Side-chain choices in a nanobody designed against a Brumimicrobium protein

The starting design was a nanobody (VHH) of 117 residues, modelled against the strands and adjoining loops of a glycoside hydrolase family 43 C-terminal domain-containing protein from Brumimicrobium. All structures and binding effects described here were computed, and none was measured.

Target sequence: MKNNIKLLFSVLSLVFIFTACNKYEEGPKFSLLTKKARVSGTWKLEKTIDADGTVEYHNDTERMTIEKDGTVKLTEDGFSINGRWEFISDKEAISFIISVFGESVVENFTILRLKNKELWLKDSDGTQSHFAAV

Starting binder: QVQLVESGGGLVQPGGSLRLSCAASRSLDIVKAAGWYRQAPGKERESVASHRNGDIPRYADSVKGRFTISRDNAKNTVYLQMNSLKPEDTAVYYCTTLYKGFALLSWGQGTQVTVSS

Predicted starting complex, target first:
């Protein structure tokens, strides 16, 4: 009876240790987030910085919604344009393919910053667009 | 961003002409393209005319030969000359621009064009 009780406590202790190791092996949920999951969401354009350093601040009516299924929607004052997006350049850049004026327009951006609340993109002309999560 | 104000709409008889104007709050030098969309009641918005920097203007088949897009950079204004108007051209007309360095568009408030007898 007493030896069986000691064995049960030892087994329970080992079970807790293995359970904790399994959780650590799965890692924190942030370590499981893909770059696609991190870029997905609704973003508002806060400012642009031209290649010469000129800064323009934007109002908060413009939105960019990036979805994990590869779609993107651009909206302003109730108007919207639909498109697609994909990573390029080994996920260091993002390509947007939007329908404008009945034609597909491709815009490629280098990703300068991707944090929980910040997305900074640079176009081929060197203009930076700084977005904040909504 | 660019603020856009459309004007020049109105009521006109079939076969008539109108010239729409789109005043931009910023220099047109910062836009990659400008264009016109229209939306009739109960229909989706459709492209009418566009002009990308360094390219020739483009038109929807339904307006080709009747409409002409142009711009006056000194006045920061985009125009749509509409000739030989038809009842099917009845819609709200919106000016739009594609920003330099952005993946975003700006839209005006729209101007009503009504073509009826």
């Amino acid at each position: 009876m007493k030896n069986n009780i000691k064995l049960l406590f030892s087994v329970l202790s080992l079970v807790f240790i293995f359970t904790a190791c399994n959780k650590y092996e799965e890692g924190p949920k942030f370590s499981l987030l893909t770059k696609k999951a991190r870029v997905s969401g609704t973003w508002k354009l806060e400012k642009t910085i031209d290649a010469d350093g000129t800064v323009e601040y934007h109002n908060d009516t413009e939105r960019m919604t990036i979805e994990k299924d590869g779609t993107v929607k651009l909206t302003e004052d109730g108007f919207s344009i639909n498109g697609r997006w994909e990573f390029i350049s080994d996920k260091e850049a993002i390509s947007f393919i939007i329908s404008v004026f009945g034609e597909s327009v491709v815009e490629n951006f280098t990703i300068l910053r991707l944090k929980n609340k910040e997305l900074w993109l640079k176009d081929s002309d060197g203009t930076q667009s700084h977005f904040a999560a909504v | 961003q660019v603020q856009l104000v459309e004007s020049g709409g109105g009521l006109v008889q079939p076969g008539g002409s109108l010239r729409l104007s789109c005043a931009a709050s910023r220099s047109l030098d910062i836009v990659k393209a400008a264009g016109w969309y229209r939306q009739a009641p109960g229909k989706e918005r459709e492209s009418v005319a566009s002009h990308r920097n360094g390219d020739i203007p483009r038109y929807a088949d339904s307006v080709k030969g009747r409409f002409t897009i142009s711009r006056d950079n000194a006045k920061n204004t985009v125009y749509l000359q509409m000739n030989s108007l038809k009842p099917e051209d009845t819609a709200v007309y919106y000016c739009t621009t594609l920003y330099k360095g952005f993946a975003l568009l700006s839209w005006g408030q729209g101007t009503q064009v009504t073509v009826s007898s």

Residues were numbered sequentially along each chain, without an antibody numbering scheme. The binder's Ala33, Tyr37, Ser47, Ser50 and Thr96 gathered around Phe101, in a target loop. CDR3 lay across nonpolar strand residues, including the target's Leu45, Leu74, Ile81 and Phe109, while the framework covered target Phe79. The binder's Arg26, Lys32 and Arg58 formed salt bridges with the target's Glu56, Glu107 and Glu103, respectively.

The first variant had isoleucine in place of Ala33, serine in place of Gly101 and isoleucine in place of Leu105. Against the starting design, the predicted verdict was beneficial. The pose shifted, and Ile33 in CDR1 reached the target's Val100, Glu103 and Val105 as well as Phe101. In CDR3, Ile105 kept target Ile81 and added Leu74, while Ser101 lost glycine's backbone hydrogen bond to target Asp123. Broader nonpolar packing probably helped, though no mutation could be credited alone. This variant became the current lead.

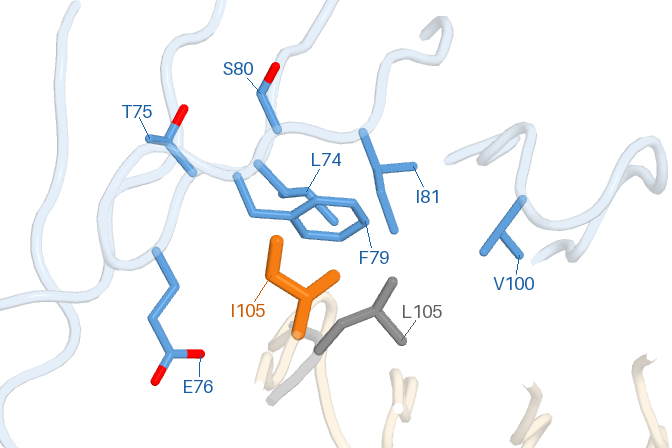
Isoleucine in place of the binder's Leu105, with the old side chain gray, the new one orange and target residues, including Leu74, Phe79 and Ile81, blue. These views use one predicted model apiece and draw its polar contacts as dashes; some don't hold up in repeat predictions, and the text doesn't count them.

Leucine in place of Ala103 in the binder strengthened predicted binding over the current lead. In the shifted pose, this CDR3 alanine had only grazed target Leu74. Leucine settled against the target's Met64, Phe96, Glu107 and Phe109, apparently filling a largely hydrophobic patch that a methyl group could not cover. The mutation was kept.

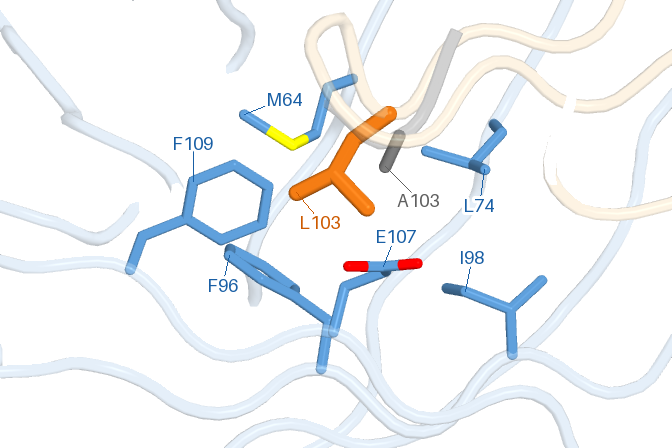
Leucine in place of Ala103, with the target's Met64, Phe96, Glu107 and Phe109.

With the current lead as the baseline, leucine in place of Gly35 and aspartate in place of Ser106 sharply lowered predicted affinity. Gly35 had lightly touched target Phe101. Leu35 met target Val100 instead, the pose moved, and the binder's Ile33 and Tyr37 lost their hold on Phe101. Ser106 had brushed the target's Glu62 and Glu76, whereas aspartate found no steady partner. Crowding of the loop and repulsion between acids were both plausible causes. Neither mutation was retained.

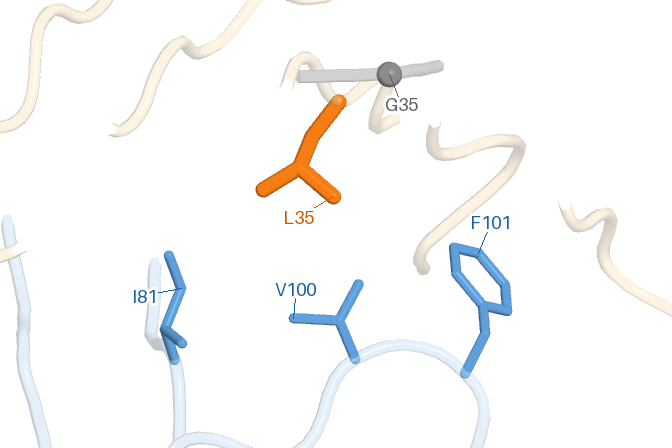
Leucine in place of Gly35, with the target's Ile81, Val100 and Phe101.

For phenylalanine in place of Leu98 together with isoleucine in place of Phe102, the computed verdict was beneficial. The pose shifted and both CDR3 positions changed partners. Position 98 moved from the target's Ile98 and Val105 to its Ile81, Val100 and Phe101. Position 102 left the target's Leu45, Thr48 and His58 for its Ile98, Val105 and Glu107, making a backbone hydrogen bond to that glutamate. Relocating the aromatic ring may have improved the fit of the loop as a whole. Both mutations were carried forward.

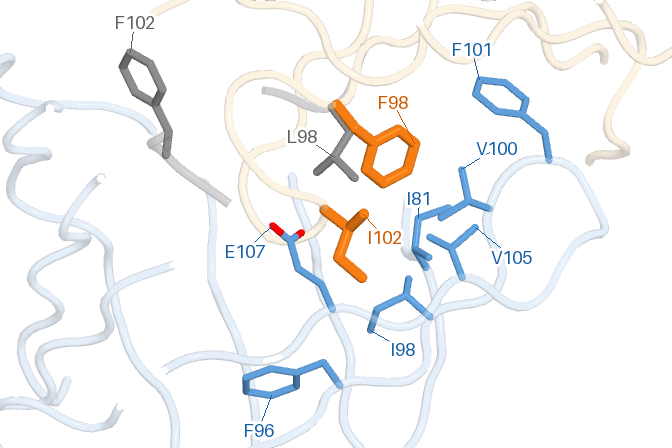
Phenylalanine in place of Leu98 and isoleucine in place of Phe102, the old binder laid onto the new pose, with the target's Ile81, Ile98, Phe101 and Glu107.

Arginine in place of Val31 weakened modelled binding. Valine had made no lasting contact, and arginine gained a salt bridge to target Asp125. However, the binder's Asp29 now lay near that same acid, its Ile33 lost target Val100, and its Phe98 lost target Phe101. The new charge pair seemingly did not repay those costs, and the current lead stood.

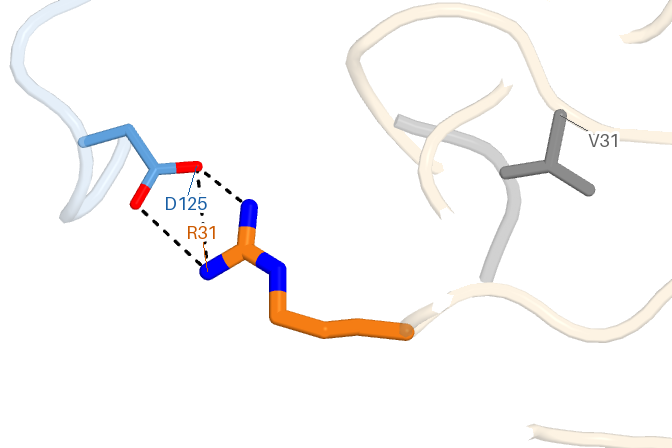
Arginine in place of Val31, the old binder laid onto the new pose, with the target's Asp125.

Relative to the current lead, tryptophan in place of Gly35 and asparagine in place of Ser50 lowered predicted affinity. Tryptophan lay against the target's Val100, Glu103 and Val105, and position 50 in CDR2 traded packing with target Phe101 for a hydrogen bond to Glu103. The binder's Ile33 lost both Val100 and Phe101, suggesting that the new contacts displaced more useful ones. The pair was dropped.

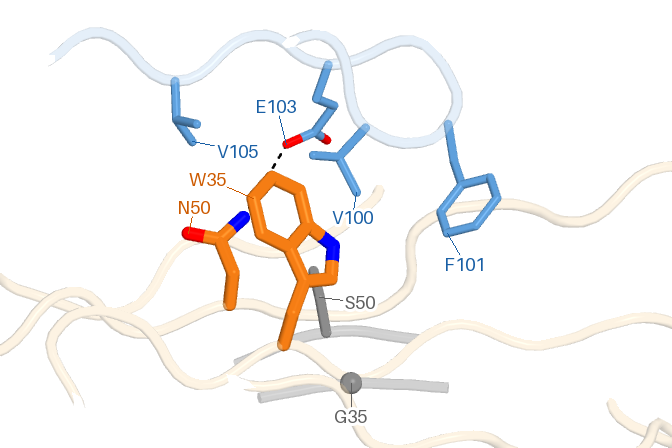
Tryptophan in place of Gly35 and asparagine in place of Ser50, with the target's Val100, Phe101, Glu103 and Val105.

Arginine in place of Val31 returned alongside lysine in place of Leu104, and the predicted verdict was beneficial. Leu104 had rested on target Leu45, whereas lysine, in a shifted pose, formed salt bridges with Asp60 and Glu62 in an acidic target loop. Arg31 only skimmed the target's Asp125 and Thr127. Because arginine alone had set back the same lead, the gain pointed to lysine, by itself or in combination with it. Both entered the current lead.

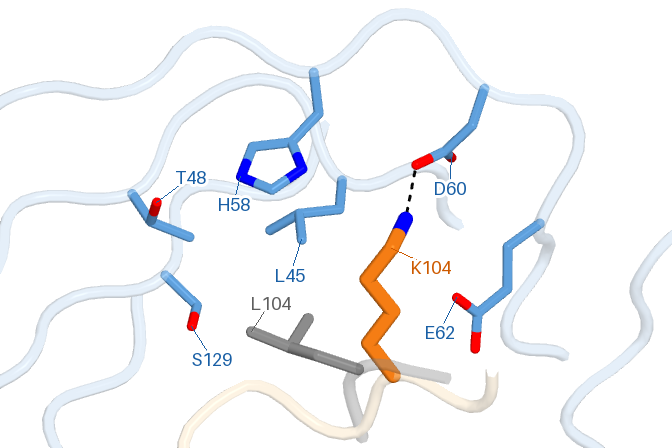
Lysine in place of Leu104, with the target's Leu45, Asp60 and Glu62.

Valine in place of the binder's Ser101 greatly weakened predicted binding. Serine had by now formed a hydrogen bond to target Asp123, and valine instead pressed against Asp123 and Thr127. A branched nonpolar group may have shielded the carboxylate from water while offering it no polar partner. Serine stayed.

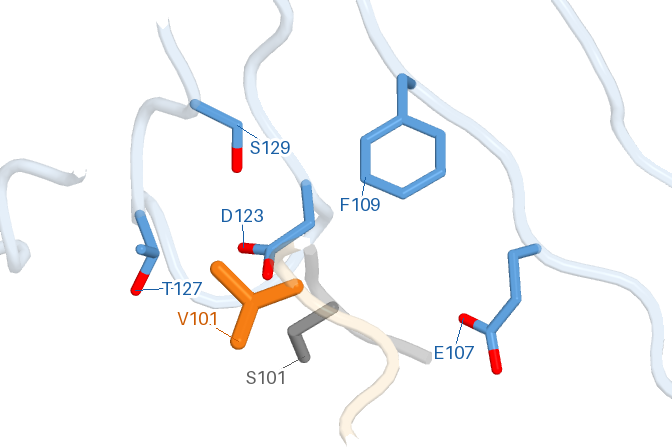
Valine in place of Ser101, with the target's Phe109, Asp123, Thr127 and Ser129.

Tyrosine in place of Arg31 and glutamine in place of Arg52 kept computed affinity near that of the current lead. Tyrosine turned a glancing contact with target Asp125 into packing and a hydrogen bond, while glutamine gave up a faint contact with target Val105. The effects may have been small or may have cancelled, and neither mutation was adopted.

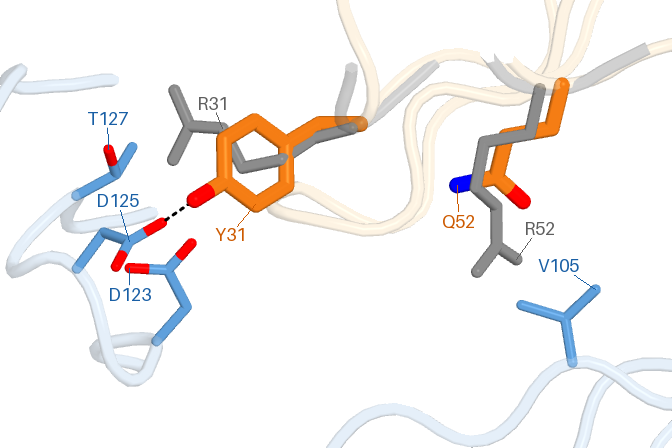
Tyrosine in place of Arg31 and glutamine in place of Arg52, with the target's Val105, Asp125 and Thr127.

The variant with tyrosine in place of Lys32 was predicted to be beneficial. This CDR1 lysine had already lost its original salt bridge, and tyrosine made no steady target contact either. A salt bridge appeared elsewhere, between the binder's Arg52 and target Glu103, so the effect may have been indirect; local contacts did not explain it. Tyr32 joined the current lead.

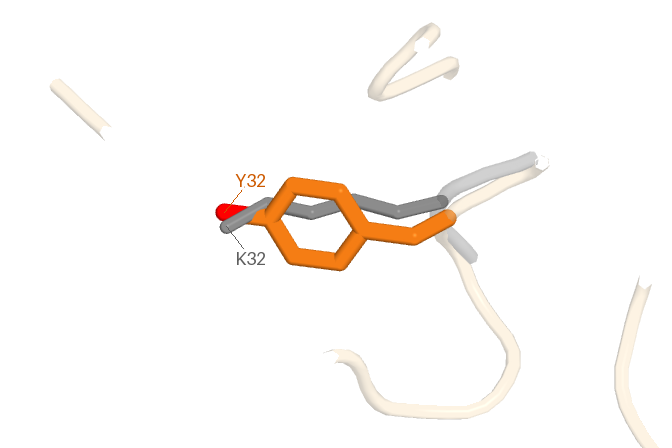
Tyrosine in place of Lys32, with no target residue near enough to be drawn.

Tryptophan in place of Ile105 weakened modelled binding. The larger side chain kept target Ile81 and added Phe79, but the binder's Trp107 lost Ile81, its Phe98 lost target Val105, and its Arg26 lost the bridge to target Glu56. The ring probably took up room at its neighbours' expense. Isoleucine was retained.

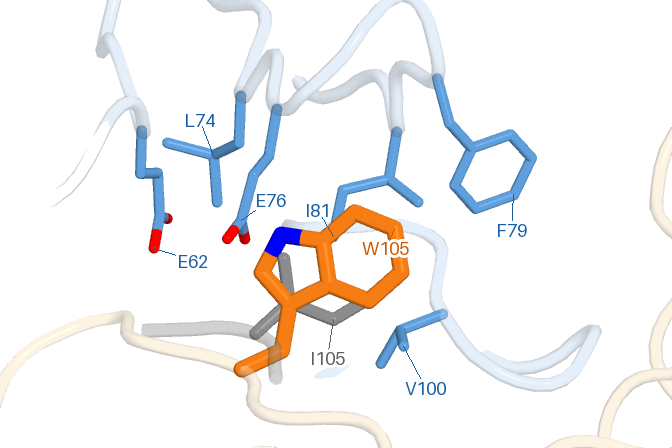
Tryptophan in place of Ile105, with the target's Leu74, Phe79 and Ile81.

With the current lead as the baseline, aspartate in place of Arg52 left predicted affinity about level. The salt bridge to target Glu103 disappeared, as did the one between binder Lys100 and target Glu107, and aspartate found no partner. Those bridges apparently contributed little, as often happens when water competes for charged groups. This also cast doubt on the Arg52 bridge as the explanation for Tyr32. The current lead was unchanged.

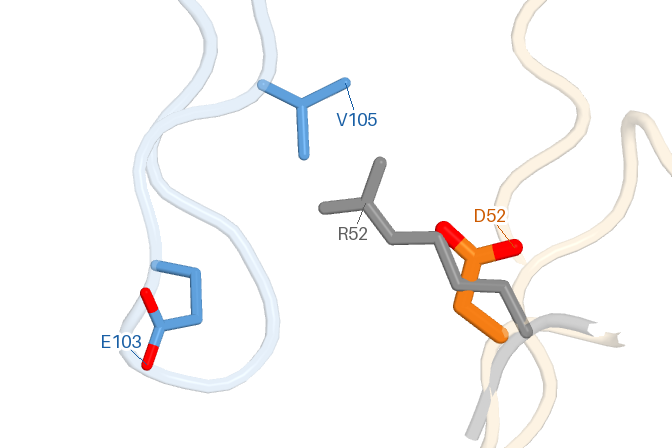
Aspartate in place of Arg52, with the target's Glu103 and Val105.

For proline in place of Ser50, histidine in place of Lys100 and valine in place of Ile102, the computed verdict was detrimental. Proline still met target Phe101. Histidine exchanged lysine's salt bridge to target Glu107 for a hydrogen bond and lost target Val105, while valine kept isoleucine's contact with target Thr48 and added Ser129. Proline's backbone constraint or histidine's shorter reach could have been responsible, but the effects were not separated. All three were discarded.

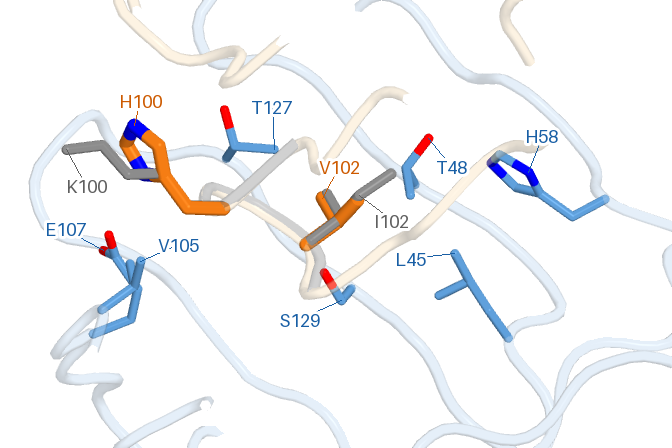
Histidine in place of Lys100 and valine in place of Ile102, with the target's Thr48, Val105, Glu107 and Ser129.

Aspartate in place of Arg26, together with alanine in place of Gly35, greatly weakened predicted binding. Reversing the charge removed the salt bridge to target Glu56. Alanine engaged target Phe101 more fully than glycine had, but binder Tyr37 lost its hydrogen bond to that residue's backbone, and binder Ser47 and Ser50 lost their packing against it. Either disturbance could have mattered, and neither mutation was kept.

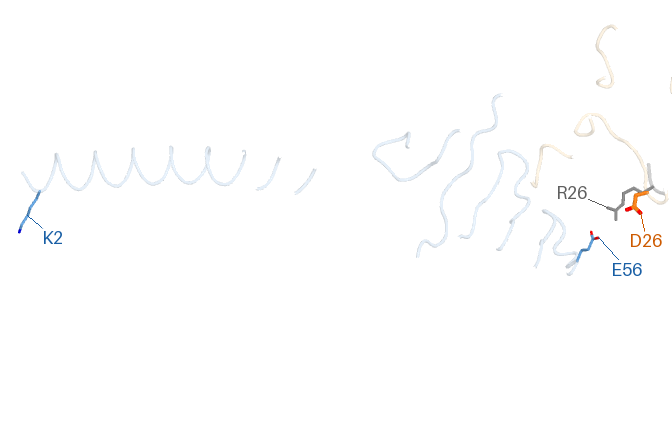
Aspartate in place of Arg26, with the target's Lys2 and Glu56.

Against the current lead, arginine in place of Lys100 held expected affinity at about baseline. Both side chains lay along the target's Val105 and Glu107 and paired with the glutamate's charge, so either long, basic residue seemed to serve. Lysine remained.

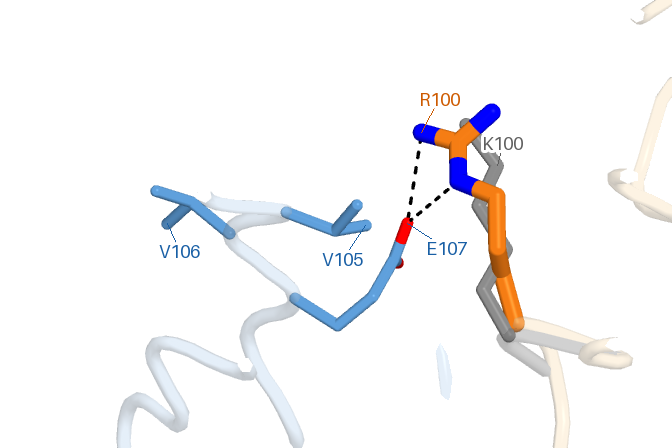
Arginine in place of Lys100, with the target's Val105, Val106 and Glu107.

Proline in place of Ser101 was predicted to be inconsequential. It gave up the hydrogen bond to target Asp123 and only brushed that residue and the target's Phe109, Thr127 and Ser129. The comparison with valine was instructive: both removed the hydrogen bond, so valine's penalty more likely came from pressing against the acid. The current lead kept serine.

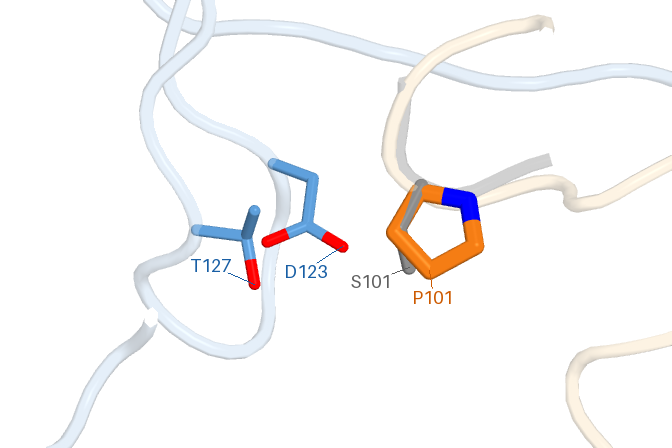
Proline in place of Ser101, with the target's Asp123 and Thr127.

Tyrosine in place of Gly35 weakened computed binding. Its ring met the target's Val100 and Phe101, but the binder's Ile33 and Ser50 lost contact with Phe101, and Tyr37 lost its hydrogen bond there. As a lone mutation, it supported the inference that a side chain at position 35 intruded on space the target loop needed. Glycine stayed.

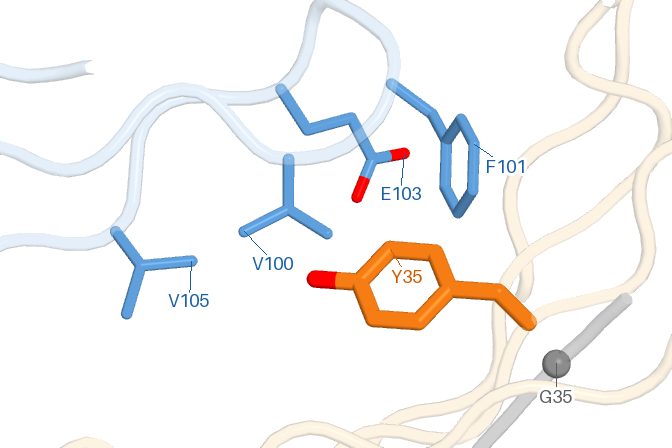
Tyrosine in place of Gly35, with the target's Val100, Phe101, Glu103 and Val105.

Compared with the current lead, threonine in place of Ser50 lowered predicted affinity. Both residues lay against target Phe101, and the contacts offered no explanation, although a snug site might have had little room for an extra methyl group. The mutation was not kept.

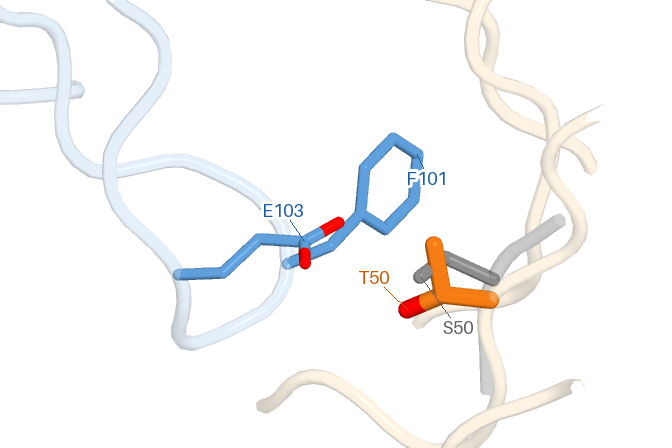
Threonine in place of Ser50, with the target's Phe101 and Glu103.

The best design overall was the lead that had acquired Tyr32. It carried Arg31, Tyr32, Ile33, Phe98, Ser101, Ile102, Leu103, Lys104 and Ile105, and was predicted to bind far better than the starting design, with a confidently modelled interface.

Final binder: QVQLVESGGGLVQPGGSLRLSCAASRSLDIRYIAGWYRQAPGKERESVASHRNGDIPRYADSVKGRFTISRDNAKNTVYLQMNSLKPEDTAVYYCTTFYKSILKISWGQGTQVTVSS

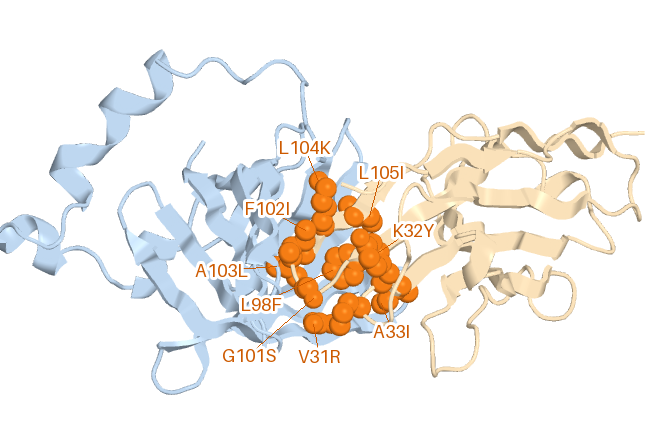
The whole final complex, with the target pale blue, the binder pale orange and the side chains that differ from the start as orange spheres.

Taken together, the predictions favored a binder that cradled target Phe101 with Ile33, Tyr37, Ser47, Ser50 and Thr96, with glycine at position 35 leaving room. Over the strands they favored fitted hydrophobic side chains: Phe98 against the target's Ile98, Val100 and Val105, Leu103 against its Phe96 and Phe109, and Ile105 and Trp107 against its Ile81.

Around that core they favored basic residues facing target acids, notably Lys104 beside Asp60 and Glu62. The final model also paired binder Arg26 with Glu56, Arg58 with Glu103, Lys100 with Glu107, and Arg31 with Glu107, Asp123 and Asp125. A salt bridge alone was no guarantee, since Arg31 was unfavorable when introduced by itself and Arg52 was dispensable. The predictions argued against bulk at binder position 35, replacement of Ser50, valine at 101 and tryptophan at 105. Less certainly, because each came with a mutation of Gly35, they also disfavored aspartate at 26 or 106, facing this acidic surface.